# An antibody Fv against a bacterial JAB1/MPN/MOV34 domain

## The covered surface

The binder covers a patch of helices and loops on a bacterial JAB1/MPN/MOV34 metalloenzyme domain-containing protein, where aliphatic and aromatic side chains lie alongside several acidic ones. All structures and outcomes here are computed rather than measured, and each shift in binding reflects how a structure prediction model rates that variant's interface.

Target sequence: MFQLTRDVYAQMVGAALDAYPLEFCGLAAGPTAVGGGPGSVGRVFYPCRNDAESARVYTINAHDYMRAEADADDHDWEINCVVHSHTHSEPYPSPTDVSAAISPDWHYVIVSLKREAPEVRSYRIVDGEIVAEPLAIV

Starting Fv: VH: QVQLVQSGAEVKKPGASVKVSCKASGYTFTLYAINWVRQAPGQGLEWMGDIYPDDGGTQYDKKFQGRVTMTRDTSISTAYMELSRLRSDDTAVYYCARSKIIFGLPGPLEVWGQGTTVTVSS VL: DIQMTQSPSFLSASVGDRVTITCRASQGSKHSLAWYQQKPEKAPKRLIYARRTLDSGVPSRFSGSGSGTEFTLTISSLQPEDFATYYCQQAIFSSATFGQGTKLEIK

Predicted structure:
Amino acid sequence: MFQLTRDVYAQMVGAALDAYPLEFCGLAAGPTAVGGGPGSVGRVFYPCRNDAESARVYTINAHDYMRAEADADDHDWEINCVVHSHTHSEPYPSPTDVSAAISPDWHYVIVSLKREAPEVRSYRIVDGEIVAEPLAIV
Amino acid sequence: QVQLVQSGAEVKKPGASVKVSCKASGYTFTLYAINWVRQAPGQGLEWMGDIYPDDGGTQYDKKFQGRVTMTRDTSISTAYMELSRLRSDDTAVYYCARSKIIFGLPGPLEVWGQGTTVTVSS
Amino acid sequence: DIQMTQSPSFLSASVGDRVTITCRASQGSKHSLAWYQQKPEKAPKRLIYARRTLDSGVPSRFSGSGSGTEFTLTISSLQPEDFATYYCQQAIFSSATFGQGTKLEIK
Repeated sequence: MFQLTRDVYAQMVGAALDAYPLEFCGLAAGPTAVGGGPGSVGRVFYPCRNDAESARVYTINAHDYMRAEADADDHDWEINCVVHSHTHSEPYPSPTDVSAAISPDWHYVIVSLKREAPEVRSYRIVDGEIVAEPLAIV
Repeated sequence: QVQLVQSGAEVKKPGASVKVSCKASGYTFTLYAINWVRQAPGQGLEWMGDIYPDDGGTQYDKKFQGRVTMTRDTSISTAYMELSRLRSDDTAVYYCARSKIIFGLPGPLEVWGQGTTVTVSS
Repeated sequence: DIQMTQSPSFLSASVGDRVTITCRASQGSKHSLAWYQQKPEKAPKRLIYARRTLDSGVPSRFSGSGSGTEFTLTISSLQPEDFATYYCQQAIFSSATFGQGTKLEIK
């Protein structure tokens, strides 16, 4: 299960809509898991510039990433989520999304704008395998 | 199974060039970066550069800029590294290694080729 | 340009010992930090990526930690097969950089 605070969820959807028809990307962070590492609650949202020249591949701006990591560290938190939007496809990871996944502990949130109402889904990507997980607003 | 298989050992004279190949299998070649790393005898690992097979874009470490060229042939899932104007201190084992593309840059090196020994001697 | 410094460069230890190897980076990111093991005449093998995530098949006696500019690899109880050279790597921005290596030998 991945949990988003209401404000983080609203910011993710809002950022996706603001970027349309371009793909948006961003990060979230929250308290570390018991035993260390990325936790399962997104408490702060970091909008990021998407440096990609193609709608098929998002690329988080490196300086925006480093800023987010530093801010999370200041809270004794960790980045635990990568979020991006799909402007014309289902809220499901593409082969490119799978190849860009760095950690099985991160939560991969996809905001699909294929339909009138945004659709938001959360996944884990473990050794190239996509695992759907519940997403809760808290 | 993900594999990187490199071309065989080379013996070269100073001033020559060498081109090492790295054939990939078991994955979609264009979705991952290919990095080149060398190791001189008794020395540590030295990153040389990478190539993104999708667009052929390259990044080179500044000490090899001007002497190294990295290319690929996506039709046979093969990456190449060419080092020119060889010197005796270019004697090393040359590795290719796959990484994810993280934020447009190569990530940690996850799968390594077996290495190619290049010996530069007169 | 990222500069990486490993310490110690050489470590002598006995089977069963706990060892810690440290890597300091001029600029660091948790997600691009990895640890490699290399035995003589072999290609390096990645042990840990994203600072703390063990690769498949890597024994749980290996662990990684750290943040900011300082990262550690810990082997909780050395085994005979763990005597090797260890490298850290940081890849962020426009370069990838290895530490100089730590040779771990049997006492």

Binder residues carry the prefix H: or L: for the heavy or light chain, and target residues carry none. Numbering is sequential along each chain. Each variant is made from, and compared with, the parent sequence, meaning the best design so far.

At the start, CDR-H3 meets the target's Ile60, Tyr65, Ile102 and Trp106, while CDR-H1 lies over Pro95 and Ser99. Basic residues of the light chain pair with Asp73, Glu78 and Asp105.

## The CDR1 loops and CDR-H3

The change L:p.Gly28Asn, in CDR-L1, comes out behind in the prediction. Glycine only grazes Met66 and Glu69, whereas asparagine forms a hydrogen bond to Asp73, and L:Ile92 gains contact with Tyr65. These gains do not explain the result, though the loop may rely on glycine's backbone freedom.

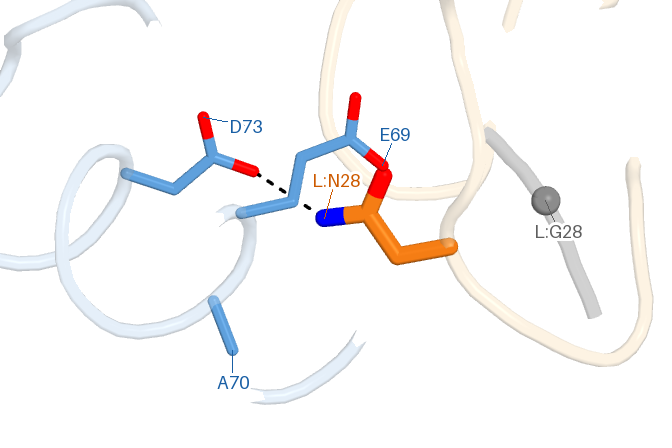
L:p.Gly28Asn is shown with the old residue in gray, the new one in orange, and the target's Glu69, Ala70 and Asp73 in blue. Dashes in these pictures mark polar contacts in a single prediction; the text follows the consensus of the predictions, so the two can differ.

With H:p.Leu105His, in CDR-H3, computed binding goes up, and the variant becomes the parent sequence. Leucine has no lasting partner, but histidine rests against Thr59 and hydrogen-bonds to the backbone of Ile60. A ring that offers both a flat face and polar nitrogens seems to suit this spot, outweighing the lost contact between L:Phe93 and His63.

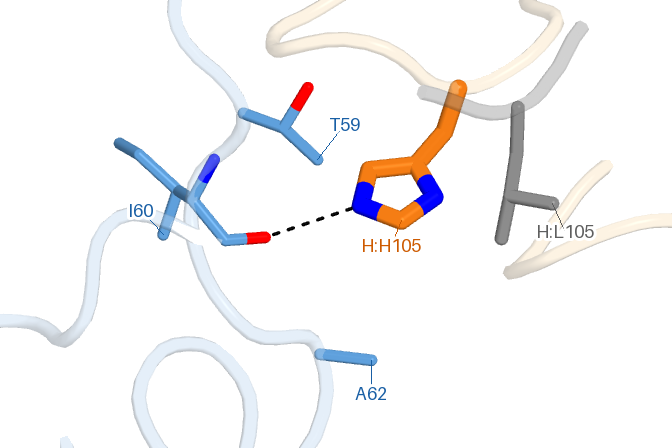
H:p.Leu105His is shown beside the target's Thr59, Ile60 and Ala62.

In CDR-H1, H:p.Leu31Ser scores below the parent sequence. Leucine covers Pro95 and Ser99, while the shorter serine merely brushes Ser99. The likely cost is the loss of nonpolar contact with the proline ring, which a hydroxyl cannot replace.

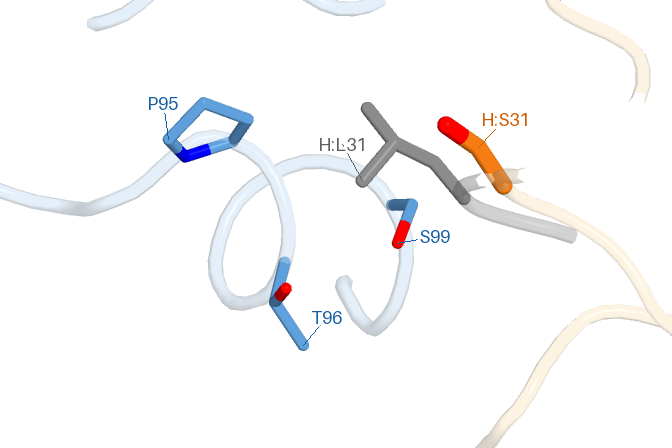
H:p.Leu31Ser appears with the target's Pro95, Thr96 and Ser99.

The CDR-H3 variant H:p.Phe103Leu comes out ahead in the prediction and is carried forward. Both residues nestle among Ile60, Tyr65, Val82, Ile102 and Trp106, and both make a main-chain hydrogen bond with the backbone of Ile60. Elsewhere, L:Tyr49 gains contact with Ser103. Since the partners in this hydrophobic pocket are unchanged, they say little about the gain; the smaller leucine may simply fit with less strain.

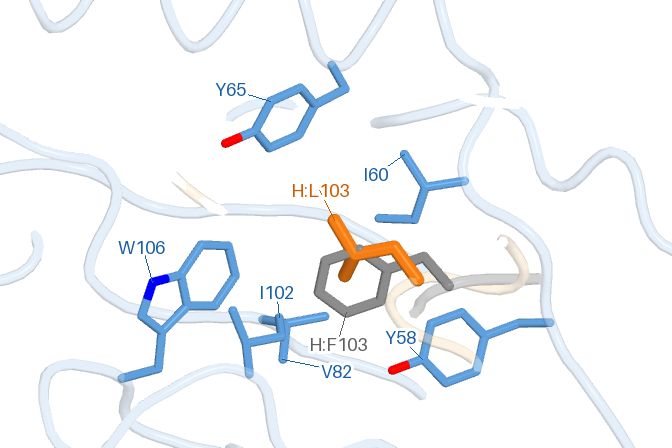
H:p.Phe103Leu is drawn among the target's Tyr58, Ile60, Tyr65, Val82, Ile102 and Trp106.

## The light-chain face

Computed binding goes down with the framework change L:p.Tyr49Asn. Tyrosine leans on Ser103, and asparagine makes no persistent contact. The salt bridge from L:Arg52 to Asp105 and the contact of L:Thr53 with Pro104 also disappear, suggesting that the large ring helps seat the adjoining CDR-L2 against this target loop.

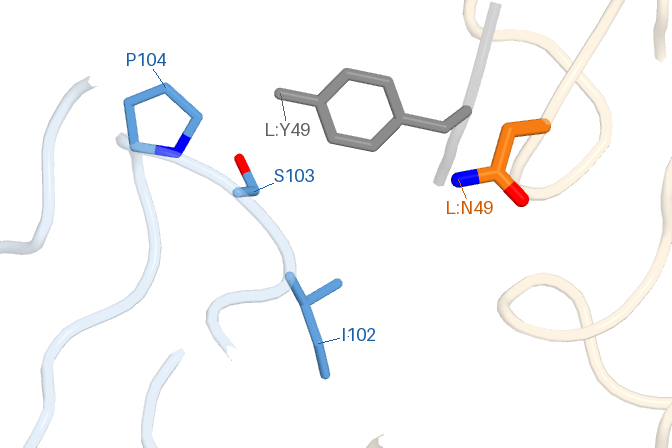
L:p.Tyr49Asn is shown near the target's Ile102, Ser103 and Pro104.

In CDR-L1, L:p.His31Ile scores above the parent sequence and replaces it. Histidine touches Tyr65 and hydrogen-bonds to it. Isoleucine gives up that bond but stays against Tyr65 and also reaches Ile102 and Trp106, while L:Tyr49 loses its contact with Ser103. The isoleucine's partners also surround H:Leu103, so the two chains probably form a shared hydrophobic cluster that is worth more than the hydrogen bond.

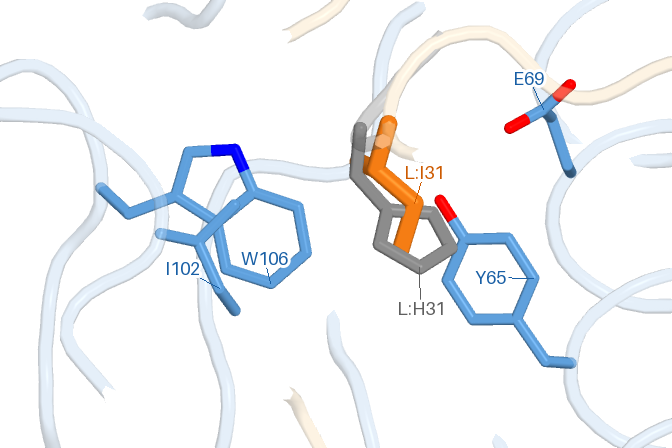
L:p.His31Ile appears with the target's Tyr65, Glu69, Ile102 and Trp106.

The CDR-L3 change L:p.Ile92Phe leaves computed binding about level, so the parent sequence stands. Isoleucine has no stable contact in this background, whereas phenylalanine lies against Ala62 and Tyr65. Meanwhile, L:Ser29 loses a hydrogen bond to Glu69, and the gain and loss may roughly cancel.

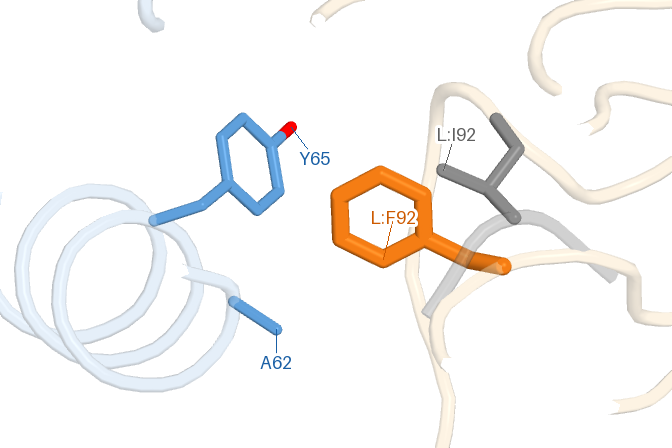
L:p.Ile92Phe is shown beside the target's Ala62 and Tyr65.

In CDR-L2, L:p.Leu54Arg scores about the same as the parent sequence and is not retained. Neither side chain engages the target consistently. Even near an acidic surface, an added positive charge appears to offer little without a partner in reach.

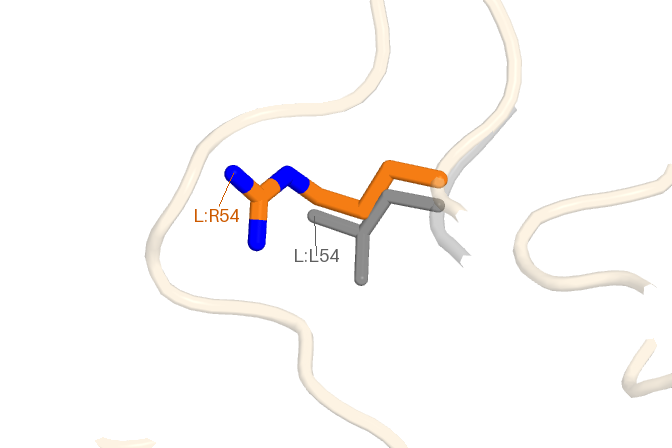
L:p.Leu54Arg is shown with no target residue near enough to draw.

## CDR-H3 in and around the pocket

The variant H:p.Gly104Ala falls behind in the prediction. Glycine skims Tyr58 and Thr59, and alanine only Thr59. The larger effects are on the neighbours: H:Leu103 loses its backbone hydrogen bond with Ile60 and its contact with Val82, and H:Lys100 loses its hydrogen bond to the Ala101 backbone. New contacts of H:Leu103 with Ala62 and L:Tyr49 with Pro104 do not compensate. The added methyl group plausibly shifts how the loop sits in the pocket.

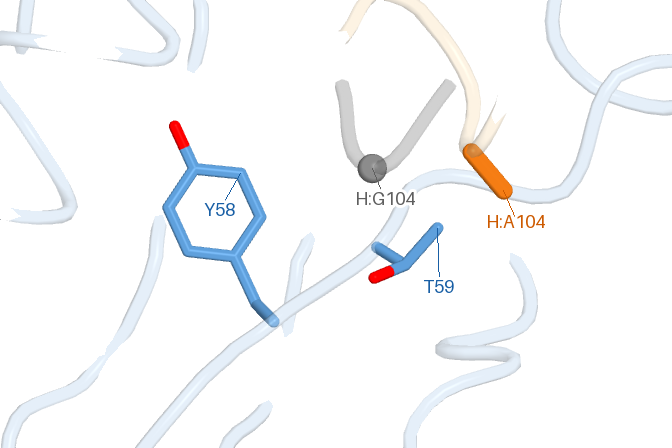
H:p.Gly104Ala is drawn next to the target's Tyr58 and Thr59.

With H:p.Leu103Gln, computed binding goes down sharply. Leucine contacts Ile60, Tyr65, Val82 and Ile102, but glutamine keeps only Ile60, without the backbone hydrogen bond. H:His105 also lets go of Thr59 and Ile60, and L:Ser29 of Glu69, although H:Leu31, H:Lys100 and L:Tyr49 gain contacts outside the pocket. A polar amide is costly to bury without hydrogen-bond partners, which probably explains its poor fit here.

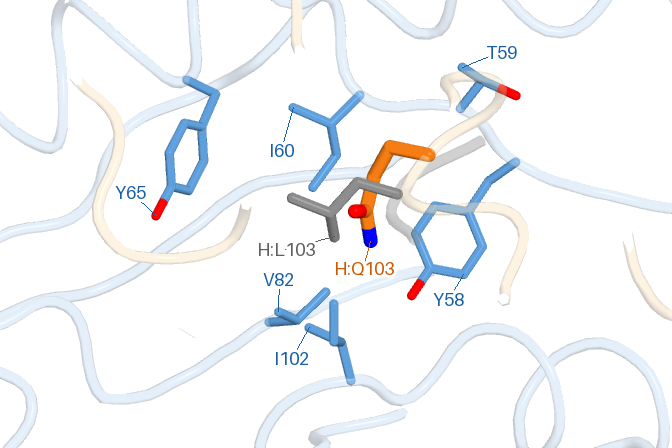
H:p.Leu103Gln appears among the target's Tyr58, Thr59, Ile60, Tyr65, Val82 and Ile102.

At the same position, H:p.Leu103Tyr scores far below the parent sequence. Tyrosine retains Ile60, Val82 and the backbone hydrogen bond, but trades Tyr65 and Ile102 for Tyr58 and Ala100. H:Lys100 exchanges its bond to Ala101 for contact with Ile102, and L:Arg52 leaves Gly37. Because phenylalanine reaches the same partners as leucine in an earlier background, the extra hydroxyl may be what redirects the ring.

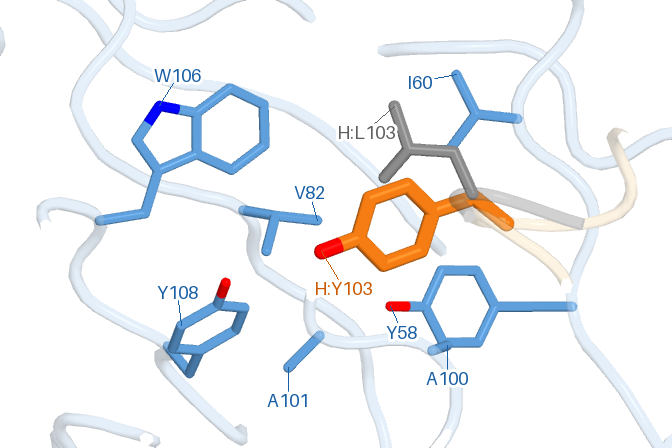
H:p.Leu103Tyr is shown with target residues including Tyr58, Ile60, Val82 and Ala100.

The change H:p.Lys100Asp comes out behind in the prediction. Lysine hydrogen-bonds to the backbone of Ala101, whereas aspartate finds no regular partner, although H:Ile101 now meets Ala100. Aspartate is short and, when charged, cannot donate a hydrogen bond to a backbone carbonyl, which would account for the loss.

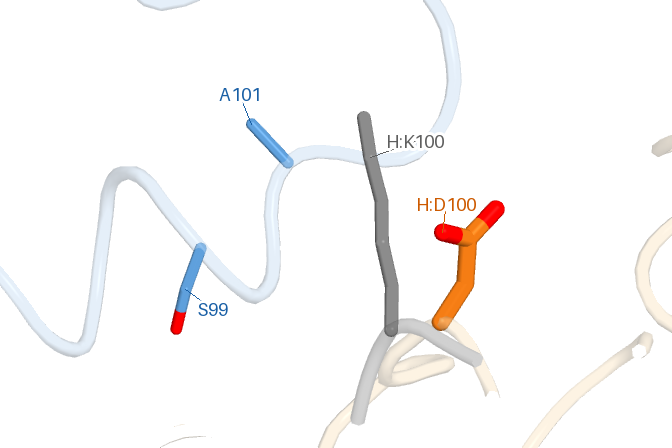
H:p.Lys100Asp is drawn beside the target's Ser99 and Ala101.

For H:p.Ile102Leu, computed binding drops steeply. Both isomers touch the target's own Ile102. Nearby, H:Lys100 loses its hydrogen bond to Ala101 and instead lies against Ser99 and Ala101, while the H:Leu31 backbone gains a bond to Ser99. These shifts hardly explain so large a fall, but isoleucine's branching close to the backbone may help maintain the loop's shape.

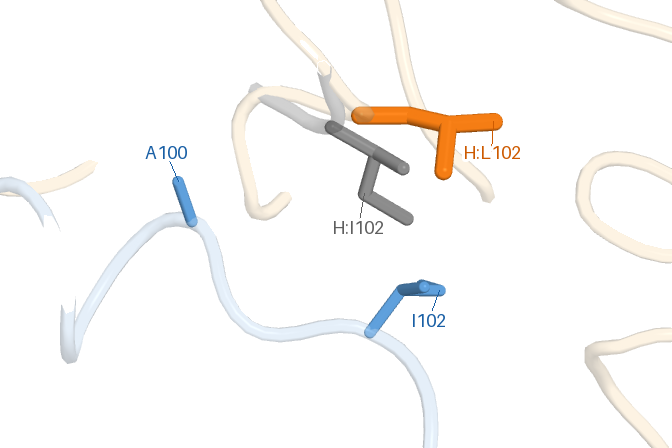
H:p.Ile102Leu appears with the target's Ala100 and Ile102.

The variant H:p.His105Met scores below the parent sequence. Methionine keeps neither the contact with Thr59 nor the hydrogen bond to the Ile60 backbone. Like the original leucine, it is nonpolar and finds no settled partner, supporting the inference that histidine's hydrogen bond matters here.

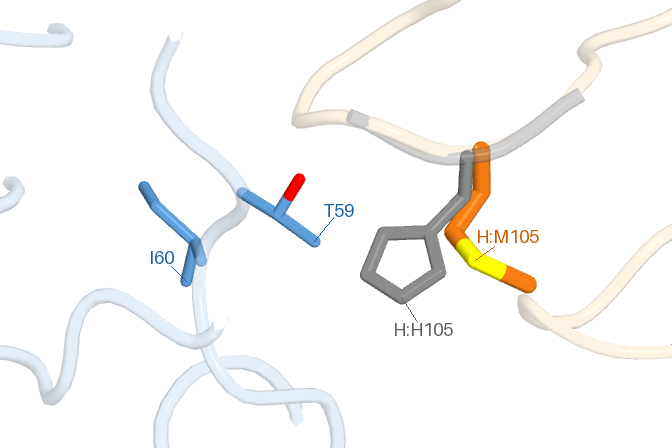
H:p.His105Met is shown next to the target's Thr59 and Ile60.

## The surface spanning both chains

The combination H:p.Leu103Tyr/L:p.Tyr49Ile/L:p.Arg51His comes out behind in the prediction. In the pocket, tyrosine again loses Tyr65 and Ile102, this time gaining Tyr58, Ala100 and Trp106. L:Ile49 keeps a glancing contact with Ile102 but none with Pro104. In CDR-L2, the shorter, mostly neutral L:His51 lacks arginine's salt bridge to Glu78. CDR-H1 also loses its packing against Pro95 and Ser99. The pocket tyrosine is unfavorable alone and probably contributes, but the effects of the light-chain changes cannot be separated.

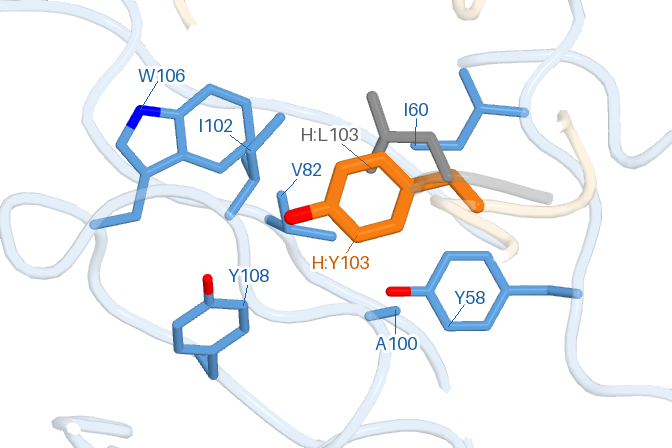
H:p.Leu103Tyr is drawn with target residues including Tyr58, Ile60, Val82, Ala100 and Trp106.

With H:p.Ala33Leu/H:p.Gly57Lys/L:p.Ile92Phe, computed binding goes up, and all three changes are kept. The heavy-chain positions, in CDR-H1 and CDR-H2 respectively, make no sustained target contact before or after. L:Phe92 again meets Ala62 and Tyr65 as L:Ser29 loses its bond to Glu69, and H:Leu103 now regains Trp106. Since the phenylalanine alone makes little difference, one or both heavy-chain changes seem to help indirectly, perhaps together with it. The contacts do not reveal how.

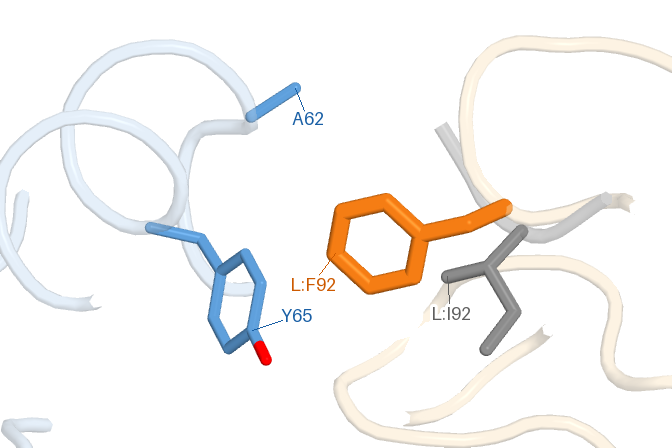
L:p.Ile92Phe appears beside the target's Ala62 and Tyr65.

## The interface as a whole

The best design overall carries H:p.Ala33Leu/H:p.Gly57Lys/H:p.Phe103Leu/H:p.Leu105His/L:p.His31Ile/L:p.Ile92Phe. It scores far above the starting Fv, and its interface is predicted with confidence.

Final Fv: VH: QVQLVQSGAEVKKPGASVKVSCKASGYTFTLYLINWVRQAPGQGLEWMGDIYPDDGKTQYDKKFQGRVTMTRDTSISTAYMELSRLRSDDTAVYYCARSKIILGHPGPLEVWGQGTTVTVSS VL: DIQMTQSPSFLSASVGDRVTITCRASQGSKISLAWYQQKPEKAPKRLIYARRTLDSGVPSRFSGSGSGTEFTLTISSLQPEDFATYYCQQAFFSSATFGQGTKLEIK

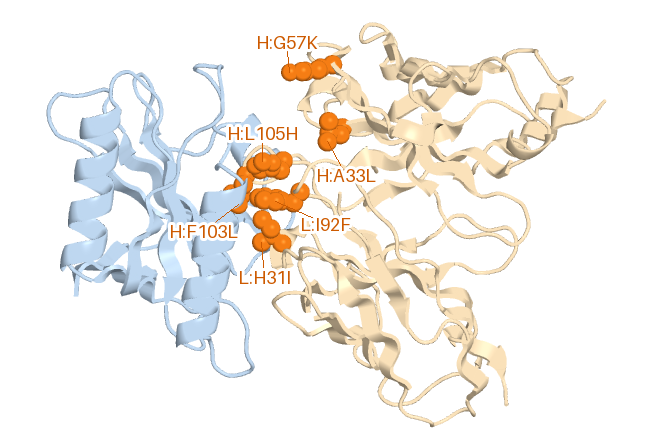
The whole final complex shows the target in pale blue, the binder in pale orange, and side chains that differ from the start as orange spheres.

The predictions favor an interface built on the hydrophobic pocket formed by Ile60, Tyr65, Val82, Ile102 and Trp106, with aliphatic H:Leu103 inside and L:Ile31 alongside. Around it they favor hydrogen bonds to the target's backbone, from H:His105 to Ile60 and from H:Lys100 to Ala101, in a loop that retains H:Ile102 and H:Gly104. Farther out, they prefer nonpolar H:Leu31 over Pro95, aromatic L:Tyr49 beside Ser103, and glycine at L:28. The favored design also places L:Phe92 and L:Phe93 against the helix bearing Tyr65 and Met66, and pairs basic L:Lys30, L:Arg51 and L:Arg52 with the acidic Asp73, Glu78 and Asp105, though no variant shows a separate benefit for these residues.

The changes to avoid most, by these predictions, are glutamine or tyrosine in the pocket and the seemingly conservative leucine at H:102. Replacing L:Gly28 or H:Gly104, shortening H:Leu31 or L:Tyr49 to small polar residues, and removing the hydrogen-bond donors at H:100 or H:105 are also expected to weaken binding.